# Nanobody edits against a Bacteroidota tetratricopeptide repeat protein

The target is a tetratricopeptide repeat-containing protein from Bacteroidota.

Target sequence: MNNDRLSHLLAFFEEDPDDPFNIYALATEYLKSDLTKSRVLFENLLQNHPDYLATYYHAAQLYFDLEEMELAKTTYLKGIETATIQKKDKALKELKGAYQLFLDELTED

Starting nanobody, numbered sequentially: QLQLVETGGGLVKPGGSLRLSCVVSGFNILAYYFAWVRQAPGKELEWVSTIFPIFGITWYEDSVRGRFTISTDNAKNTLYLQMSSLKPEDTAVYYCARNDYRIGLNLDNLDPWGQGTQVTVSS

All structures and binding effects here are computed and would need confirming by experiment.

## The loops facing target F13 to D18

Candidate 1 combines I57Q and I103V. In the starting binder, the first parent, I57 in CDR2 rests against target F13 and E14, and I103 in CDR3 against target P17. Do these edits make binding less effective?

Prediction: Yes, less effective. No reliable pose emerges. Polar glutamine may suit the F13 ring poorly, but the two edits cannot be judged separately. The parent stays.

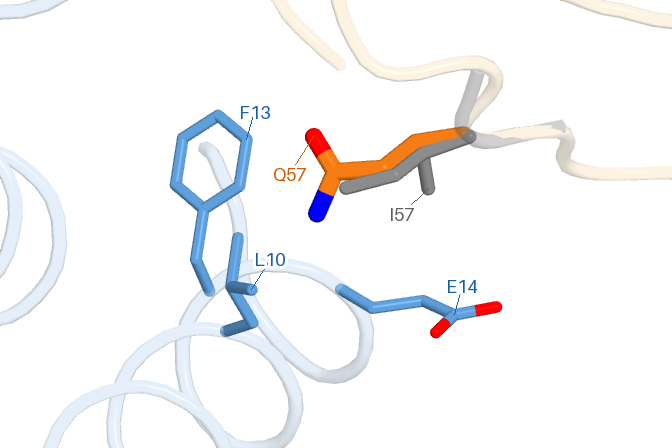
I57Q overlaid on the parent's pose near target L10, F13 and E14, with the old side chain gray, the new one orange and target residues blue. These views use one predicted model apiece and draw its polar contacts as dashes; the text goes by what most predictions agree on, which may be fewer bonds.

Candidate 2, I103G, removes the side chain that lies against target P17. If the budget covers only variants that improve binding, does it qualify?

Prediction: It qualifies; modelled binding goes up. G103 sits lightly against target D18, N44 and N48. Glycine's small size and flexibility may let CDR3 settle more comfortably. This becomes the parent.

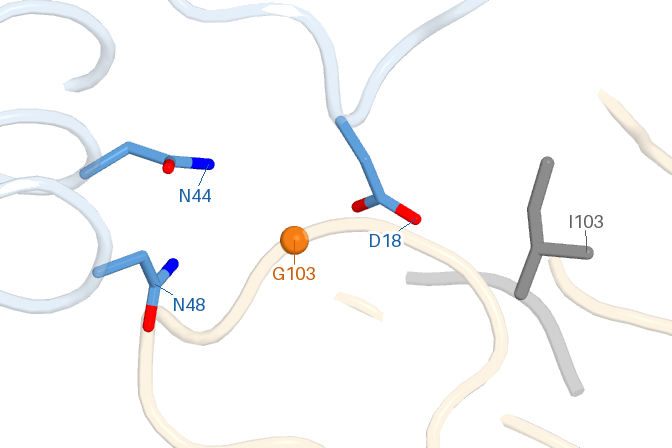
I103G near target D18, N44 and N48, with the old binder overlaid on the new pose.

## CDR3 between target D18 and N48

Candidate 3 pairs R102L with G104D. Binder R102 grazes target N44 and N48, while G104 just reaches target D18. Does the nanobody bind better with these edits?

Prediction: No, far worse, and it cannot be placed with confidence. The new aspartate may repel D18 just as a neighboring positive charge disappears, though either edit could be responsible. Neither is kept.

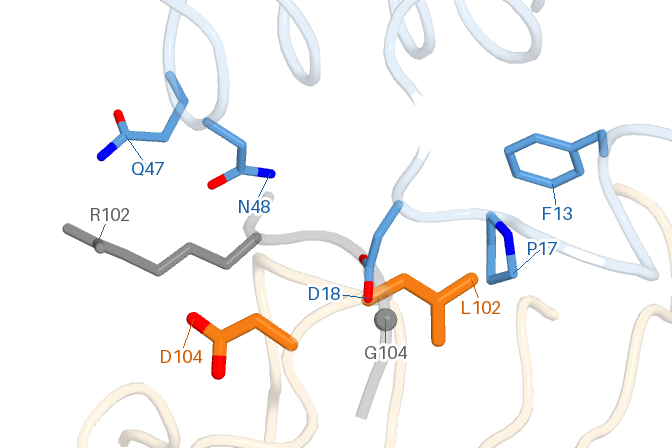
R102L and G104D overlaid on the parent's pose near target P17, D18, Q47 and N48.

Candidate 4, D100N, neutralizes a binder residue in marginal contact with target Q47. Does it render the binder less effective?

Prediction: No; about equally effective. N100 still only brushes Q47, and binder W59 gains packing against target E14. The charge alone seems to matter little here, and the parent stays.

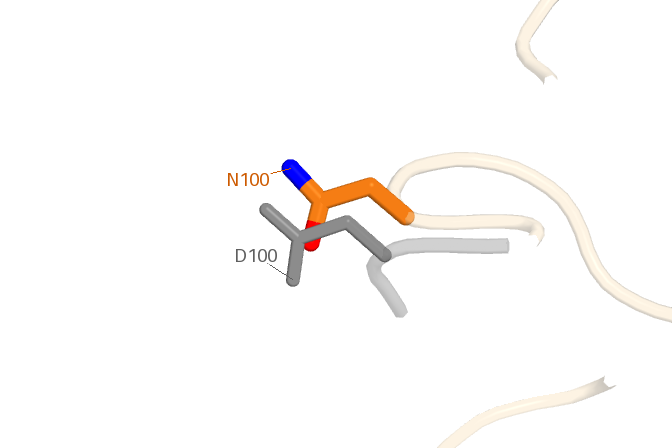
D100N, with no target residue close enough to draw.

Candidate 5 makes Y101S and R102N. Binder Y101 leans on target Q47 and hydrogen-bonds through its backbone to target N48; R102 skims target N44 and N48. Does the pair earn a place among variants that improve binding?

Prediction: It doesn't; expected binding falls sharply, leaving no dependable pose. Serine cannot replace the tyrosine ring's broad surface, but losing arginine may also contribute. Both edits are dropped.

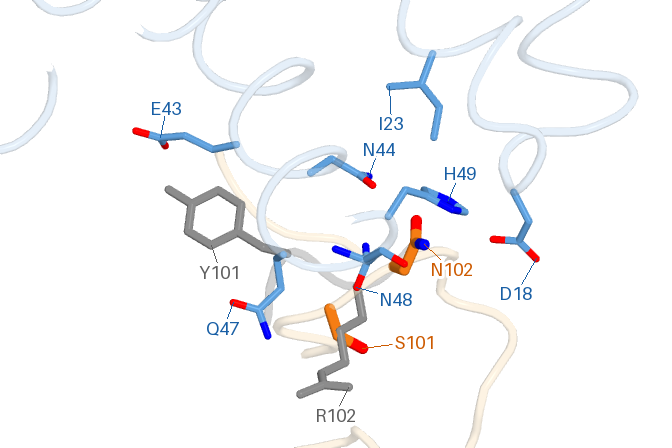
Y101S and R102N overlaid on the parent's pose near target D18, E43, N44, Q47 and N48.

## Around the target's P17 and D18 loop

Candidate 6 combines W59L and Y101L. Binder W59, in CDR2, covers target P17 and hydrogen-bonds to the target E14 backbone, while Y101 engages target Q47 and N48. Is binding better with two leucines?

Prediction: No, far worse. With no trustworthy pose, the cause is uncertain, but hydrophobicity alone appears insufficient at one or both positions. The parent stands.

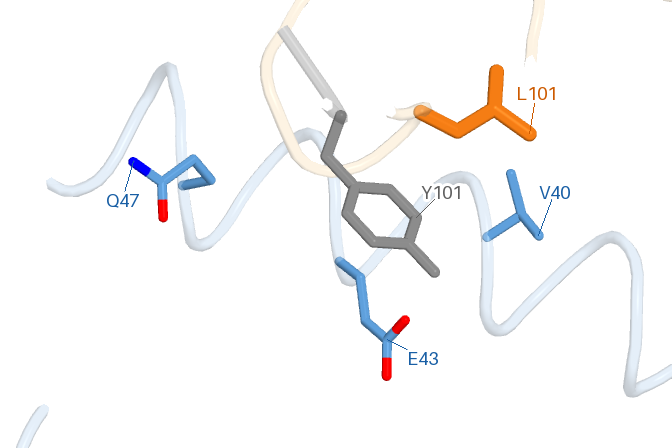
Y101L beside target V40, E43 and Q47.

Candidate 7, W59M, changes only the tryptophan spanning target E14 and P17. Does it make the binder less effective?

Prediction: Yes, far less effective, again without a reliable pose. Methionine offers neither a flat ring for proline to rest on nor a side-chain hydrogen-bond donor, which plausibly explains the loss. W59 stays.

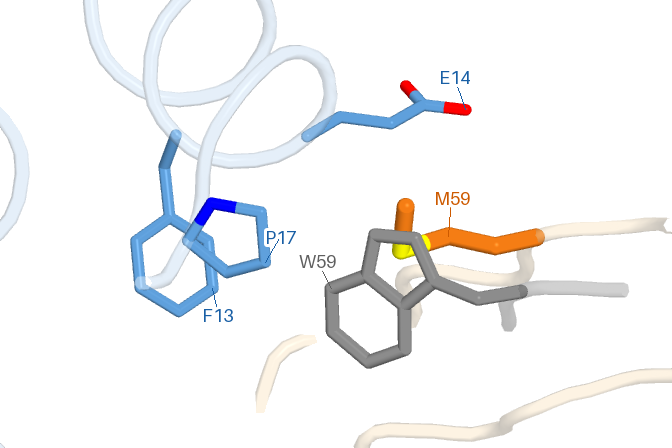
W59M beside target F13, E14 and P17.

Candidate 8 pairs D100L with L105R. Binder D100 has only glancing contact with target Q47, as does L105 with target D18. On a budget reserved for improved binding, does it qualify?

Prediction: It qualifies; computed binding rises. Neither new residue holds a steady target contact. However, the binder's G103 backbone and N106 now hydrogen-bond to target D18, and its W59 packs against target E14. A more positive loop may suit this acidic surface, or the loop may shift shape; neither edit can take sole credit. Both enter the parent.

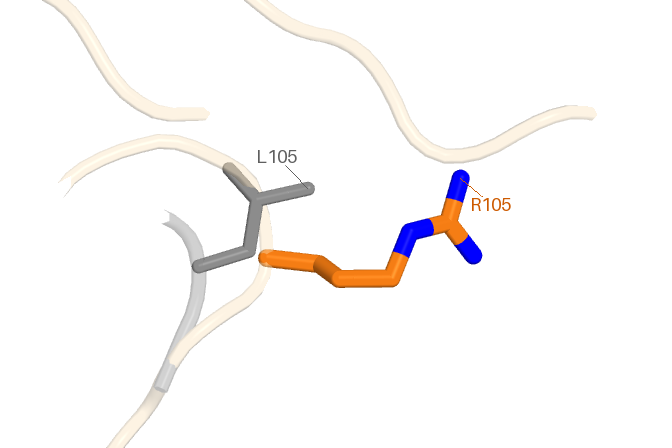
L105R with the old binder overlaid on the new pose and no target residue close enough to draw.

Candidate 9, G103A, adds a methyl group to the residue whose backbone bonds to target D18. Does the nanobody bind better with it?

Prediction: No, worse. A103 meets target P17 in place of that bond. Binder N106 also loses its bond to D18, and W59 its packing on target E14. Like the earlier isoleucine, alanine may hold the loop in a less favorable position. Glycine stays.

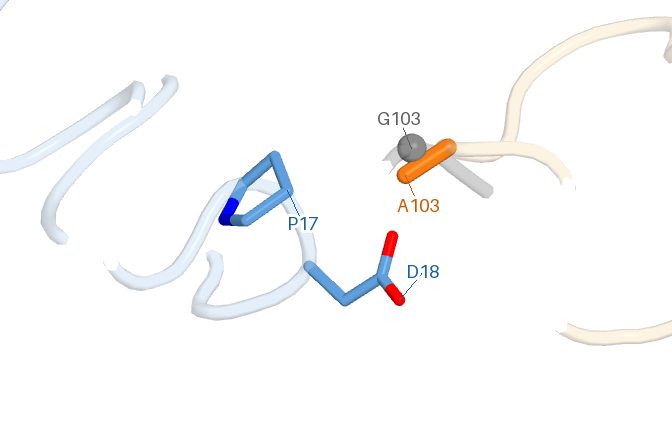
G103A beside target P17 and D18.

## CDR2 against target F13 and V40

Candidate 10, F52Y, adds a hydroxyl to the binder ring nestled against target F13 and V40. Does it render binding less effective?

Prediction: Yes, far less effective. Y52 touches the same residues, so the contacts do not explain the drop. The hydroxyl may be crowded or costly to bury in this hydrophobic spot. The parent is unchanged.

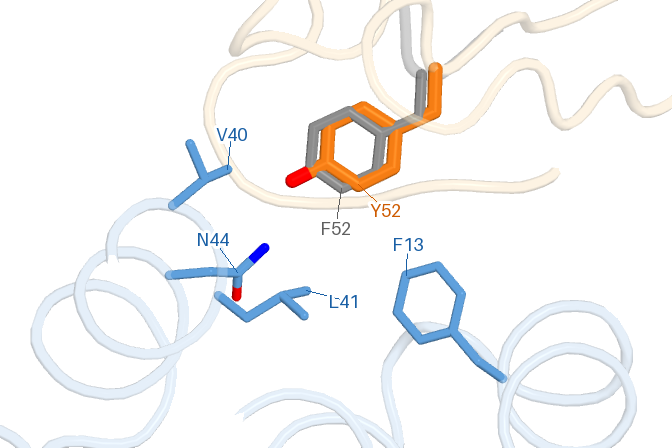
F52Y among target F13, V40, L41 and N44.

Candidate 11, F52I, replaces that same ring on target F13 and V40 with a smaller, branched side chain. Does it qualify if only stronger binding counts?

Prediction: It does; modelled binding rises greatly. I52 keeps only the F13 contact, but binder I54 gains packing on target T36. Binder Y33 now hydrogen-bonds to target N44, and the L100 backbone to target N48, although binder Y101 stops packing on N48. Less bulk probably lets the surrounding loops seat better. This becomes the parent.

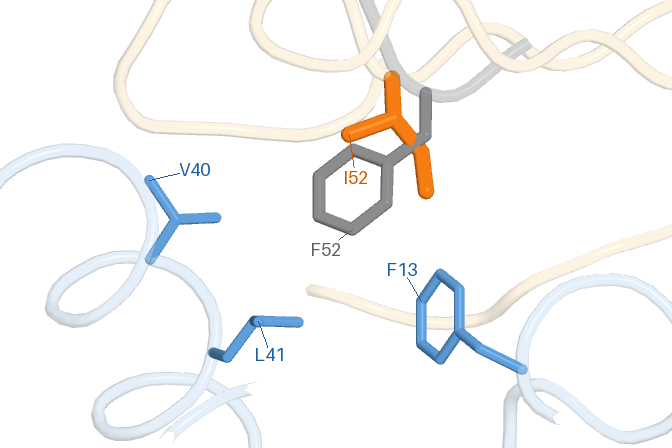
F52I beside target F13, V40 and L41.

## CDR3 along the target helix from V40 to N48

Candidate 12, R102K, swaps the arginine lying against target N48 for another positive residue. Is binding better?

Prediction: No, about the same. K102 only grazes target D18 and N48. Hydrogen bonds from binder W59 to target E14 and from binder N106 to target D18 disappear, suggesting that neither is indispensable. The parent keeps R102.

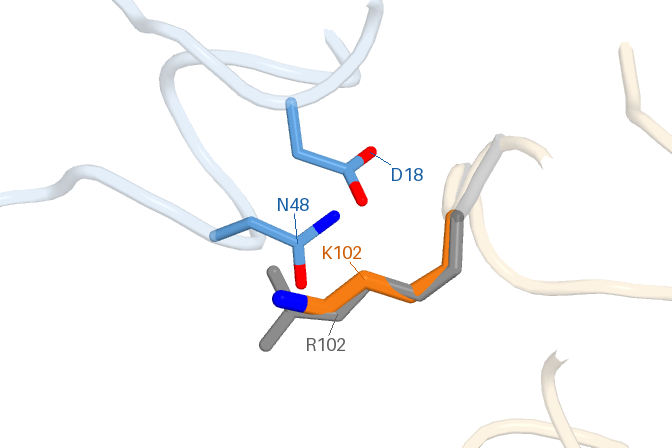
R102K beside target D18 and N48.

Candidate 13 combines Y101V and N109F. Binder Y101 now lies across target V40, E43, N44 and Q47, its backbone bonding to N44 and N48. Binder N109 also hydrogen-bonds to N48. Do the edits leave the binder less effective?

Prediction: Yes, far less effective. V101 packs only against N48, F109 finds no lasting contact, and binder N106 releases target D18. Lost packing and lost hydrogen bonds could both contribute. Neither edit is retained.

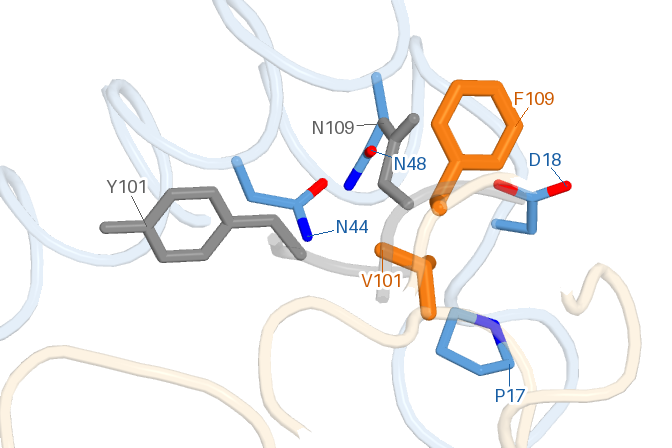
Y101V and N109F near target P17, D18, N44 and N48, with the old binder overlaid on the new pose.

Candidate 14 makes L30K and N106L. Binder L30, in CDR1, brushes target V40, and N106 hydrogen-bonds to target D18. Would a budget for improved binders cover this one?

Prediction: It wouldn't; expected binding drops steeply. K30 still brushes V40, while L106 has no stable partner. The binder also loses G103's bond to D18 and Y101's packing on V40. Leucine may unsettle CDR3, although a cost from lysine cannot be excluded. The parent stays.

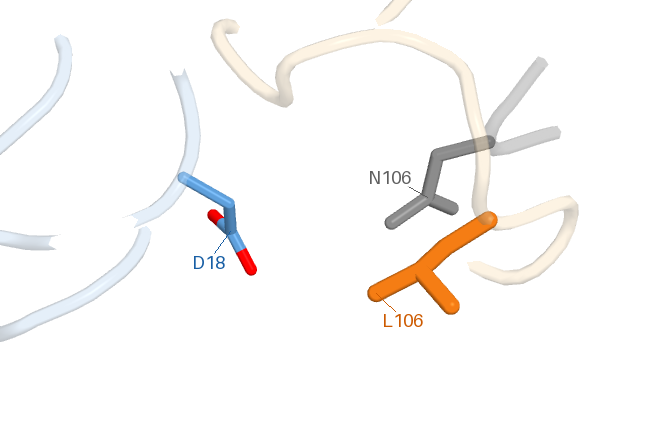
N106L beside target D18.

Candidate 15, Y101R, changes only the tyrosine stretched over target V40, E43, N44 and Q47. Does the nanobody bind better with arginine?

Prediction: No, far worse. R101 keeps the backbone bonds and adds a salt bridge to target E43 and a hydrogen bond to Q47, but no longer packs on V40 or Q47. Binder N106 and N109 lose their bonds to target D18 and N48, respectively. The new polar contacts apparently cannot make up for the ring's fit. Y101 stays.

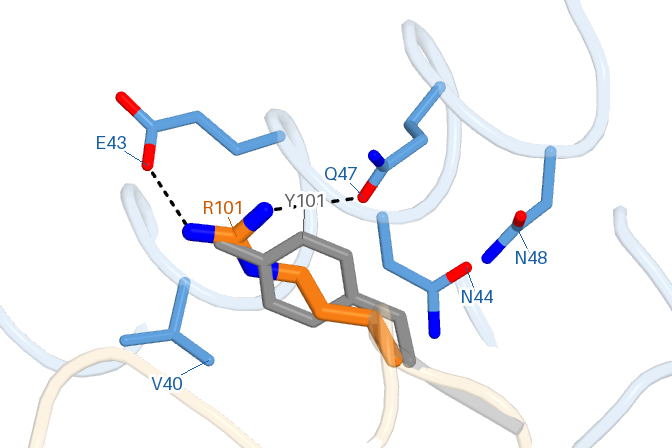
Y101R along target V40, E43, N44, Q47 and N48.

## The aromatic residues of CDR2

Candidate 16, W59Y, alters the ring that covers target P17 and bonds to the target E14 backbone. Does it render the binder less effective?

Prediction: No; about equally effective. Y59 reproduces both interactions, and binder F55 gains contact with target L10 and F13. Unlike methionine or leucine, tyrosine supplies a ring and a donor, which likely explains the tolerance. The parent keeps W59.

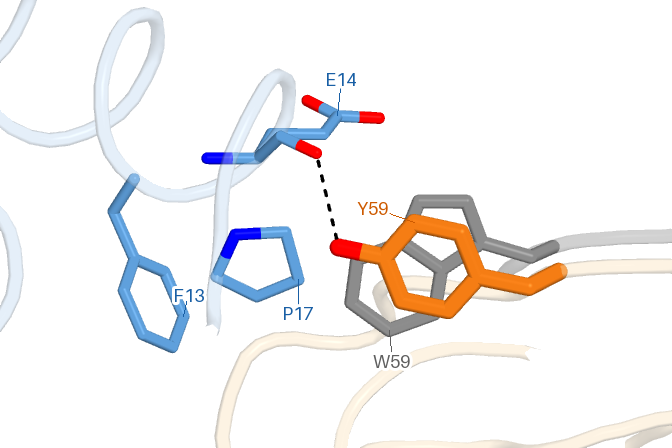
W59Y beside target F13, E14 and P17.

Candidate 17, F55Y, adds a hydroxyl to the binder ring set against target Y30, K37 and L41. Does it qualify as an improvement worth funding?

Prediction: It doesn't; computed binding falls sharply, and no convincing pose remains. The site may lack room or a polar partner for the hydroxyl. F55 stays.

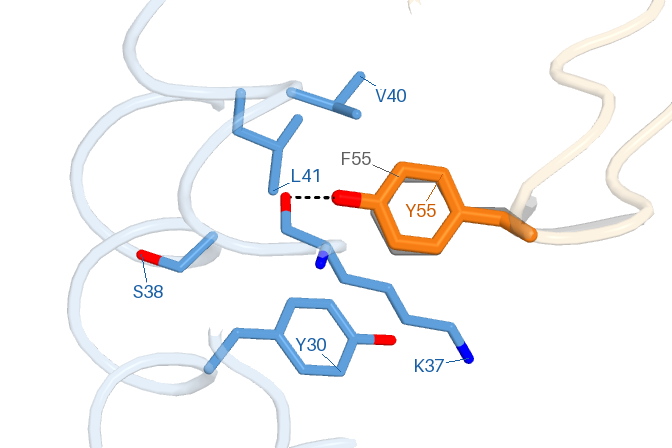
F55Y among target Y30, K37, S38, V40 and L41.

## The whole interface

The best design is candidate 11, carrying F52I, D100L, I103G and L105R. It is predicted to bind far better than the start.

Final sequence: QLQLVETGGGLVKPGGSLRLSCVVSGFNILAYYFAWVRQAPGKELEWVSTIIPIFGITWYEDSVRGRFTISTDNAKNTLYLQMSSLKPEDTAVYYCARNLYRGGRNLDNLDPWGQGTQVTVSS

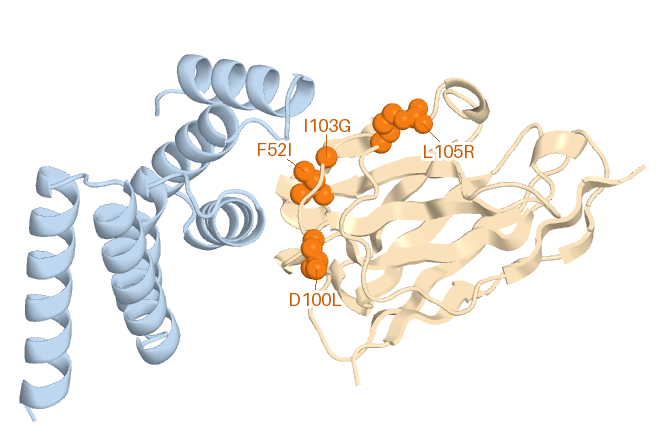
The final complex, with the target pale blue, the binder pale orange and side chains that differ from the start as orange spheres.

In the binder's CDR2, the predictions favor closely fitted hydrophobic side chains: isoleucine at 52 against target F13, and phenylalanine at 55 against target Y30, K37 and L41. Binder I54 and I57 add packing, though neither is tested alone. Position 59 does best with tryptophan or tyrosine over target P17.

In CDR3, they favor tyrosine at 101 along the target helix and glycine at 103 beside target D18. Leucine at 100 and arginine at 105 help as a pair, and 102 accepts arginine or lysine. Polar binder residues Y33, N106 and N109 supply hydrogen bonds to target N44, D18 and N48, respectively, with their individual worth unresolved.

The predictions argue against tyrosine at binder positions 52 and 55, nonaromatic residues at 59 and 101, and a side chain at 103. More tentatively, they disfavor an acidic residue beside target D18.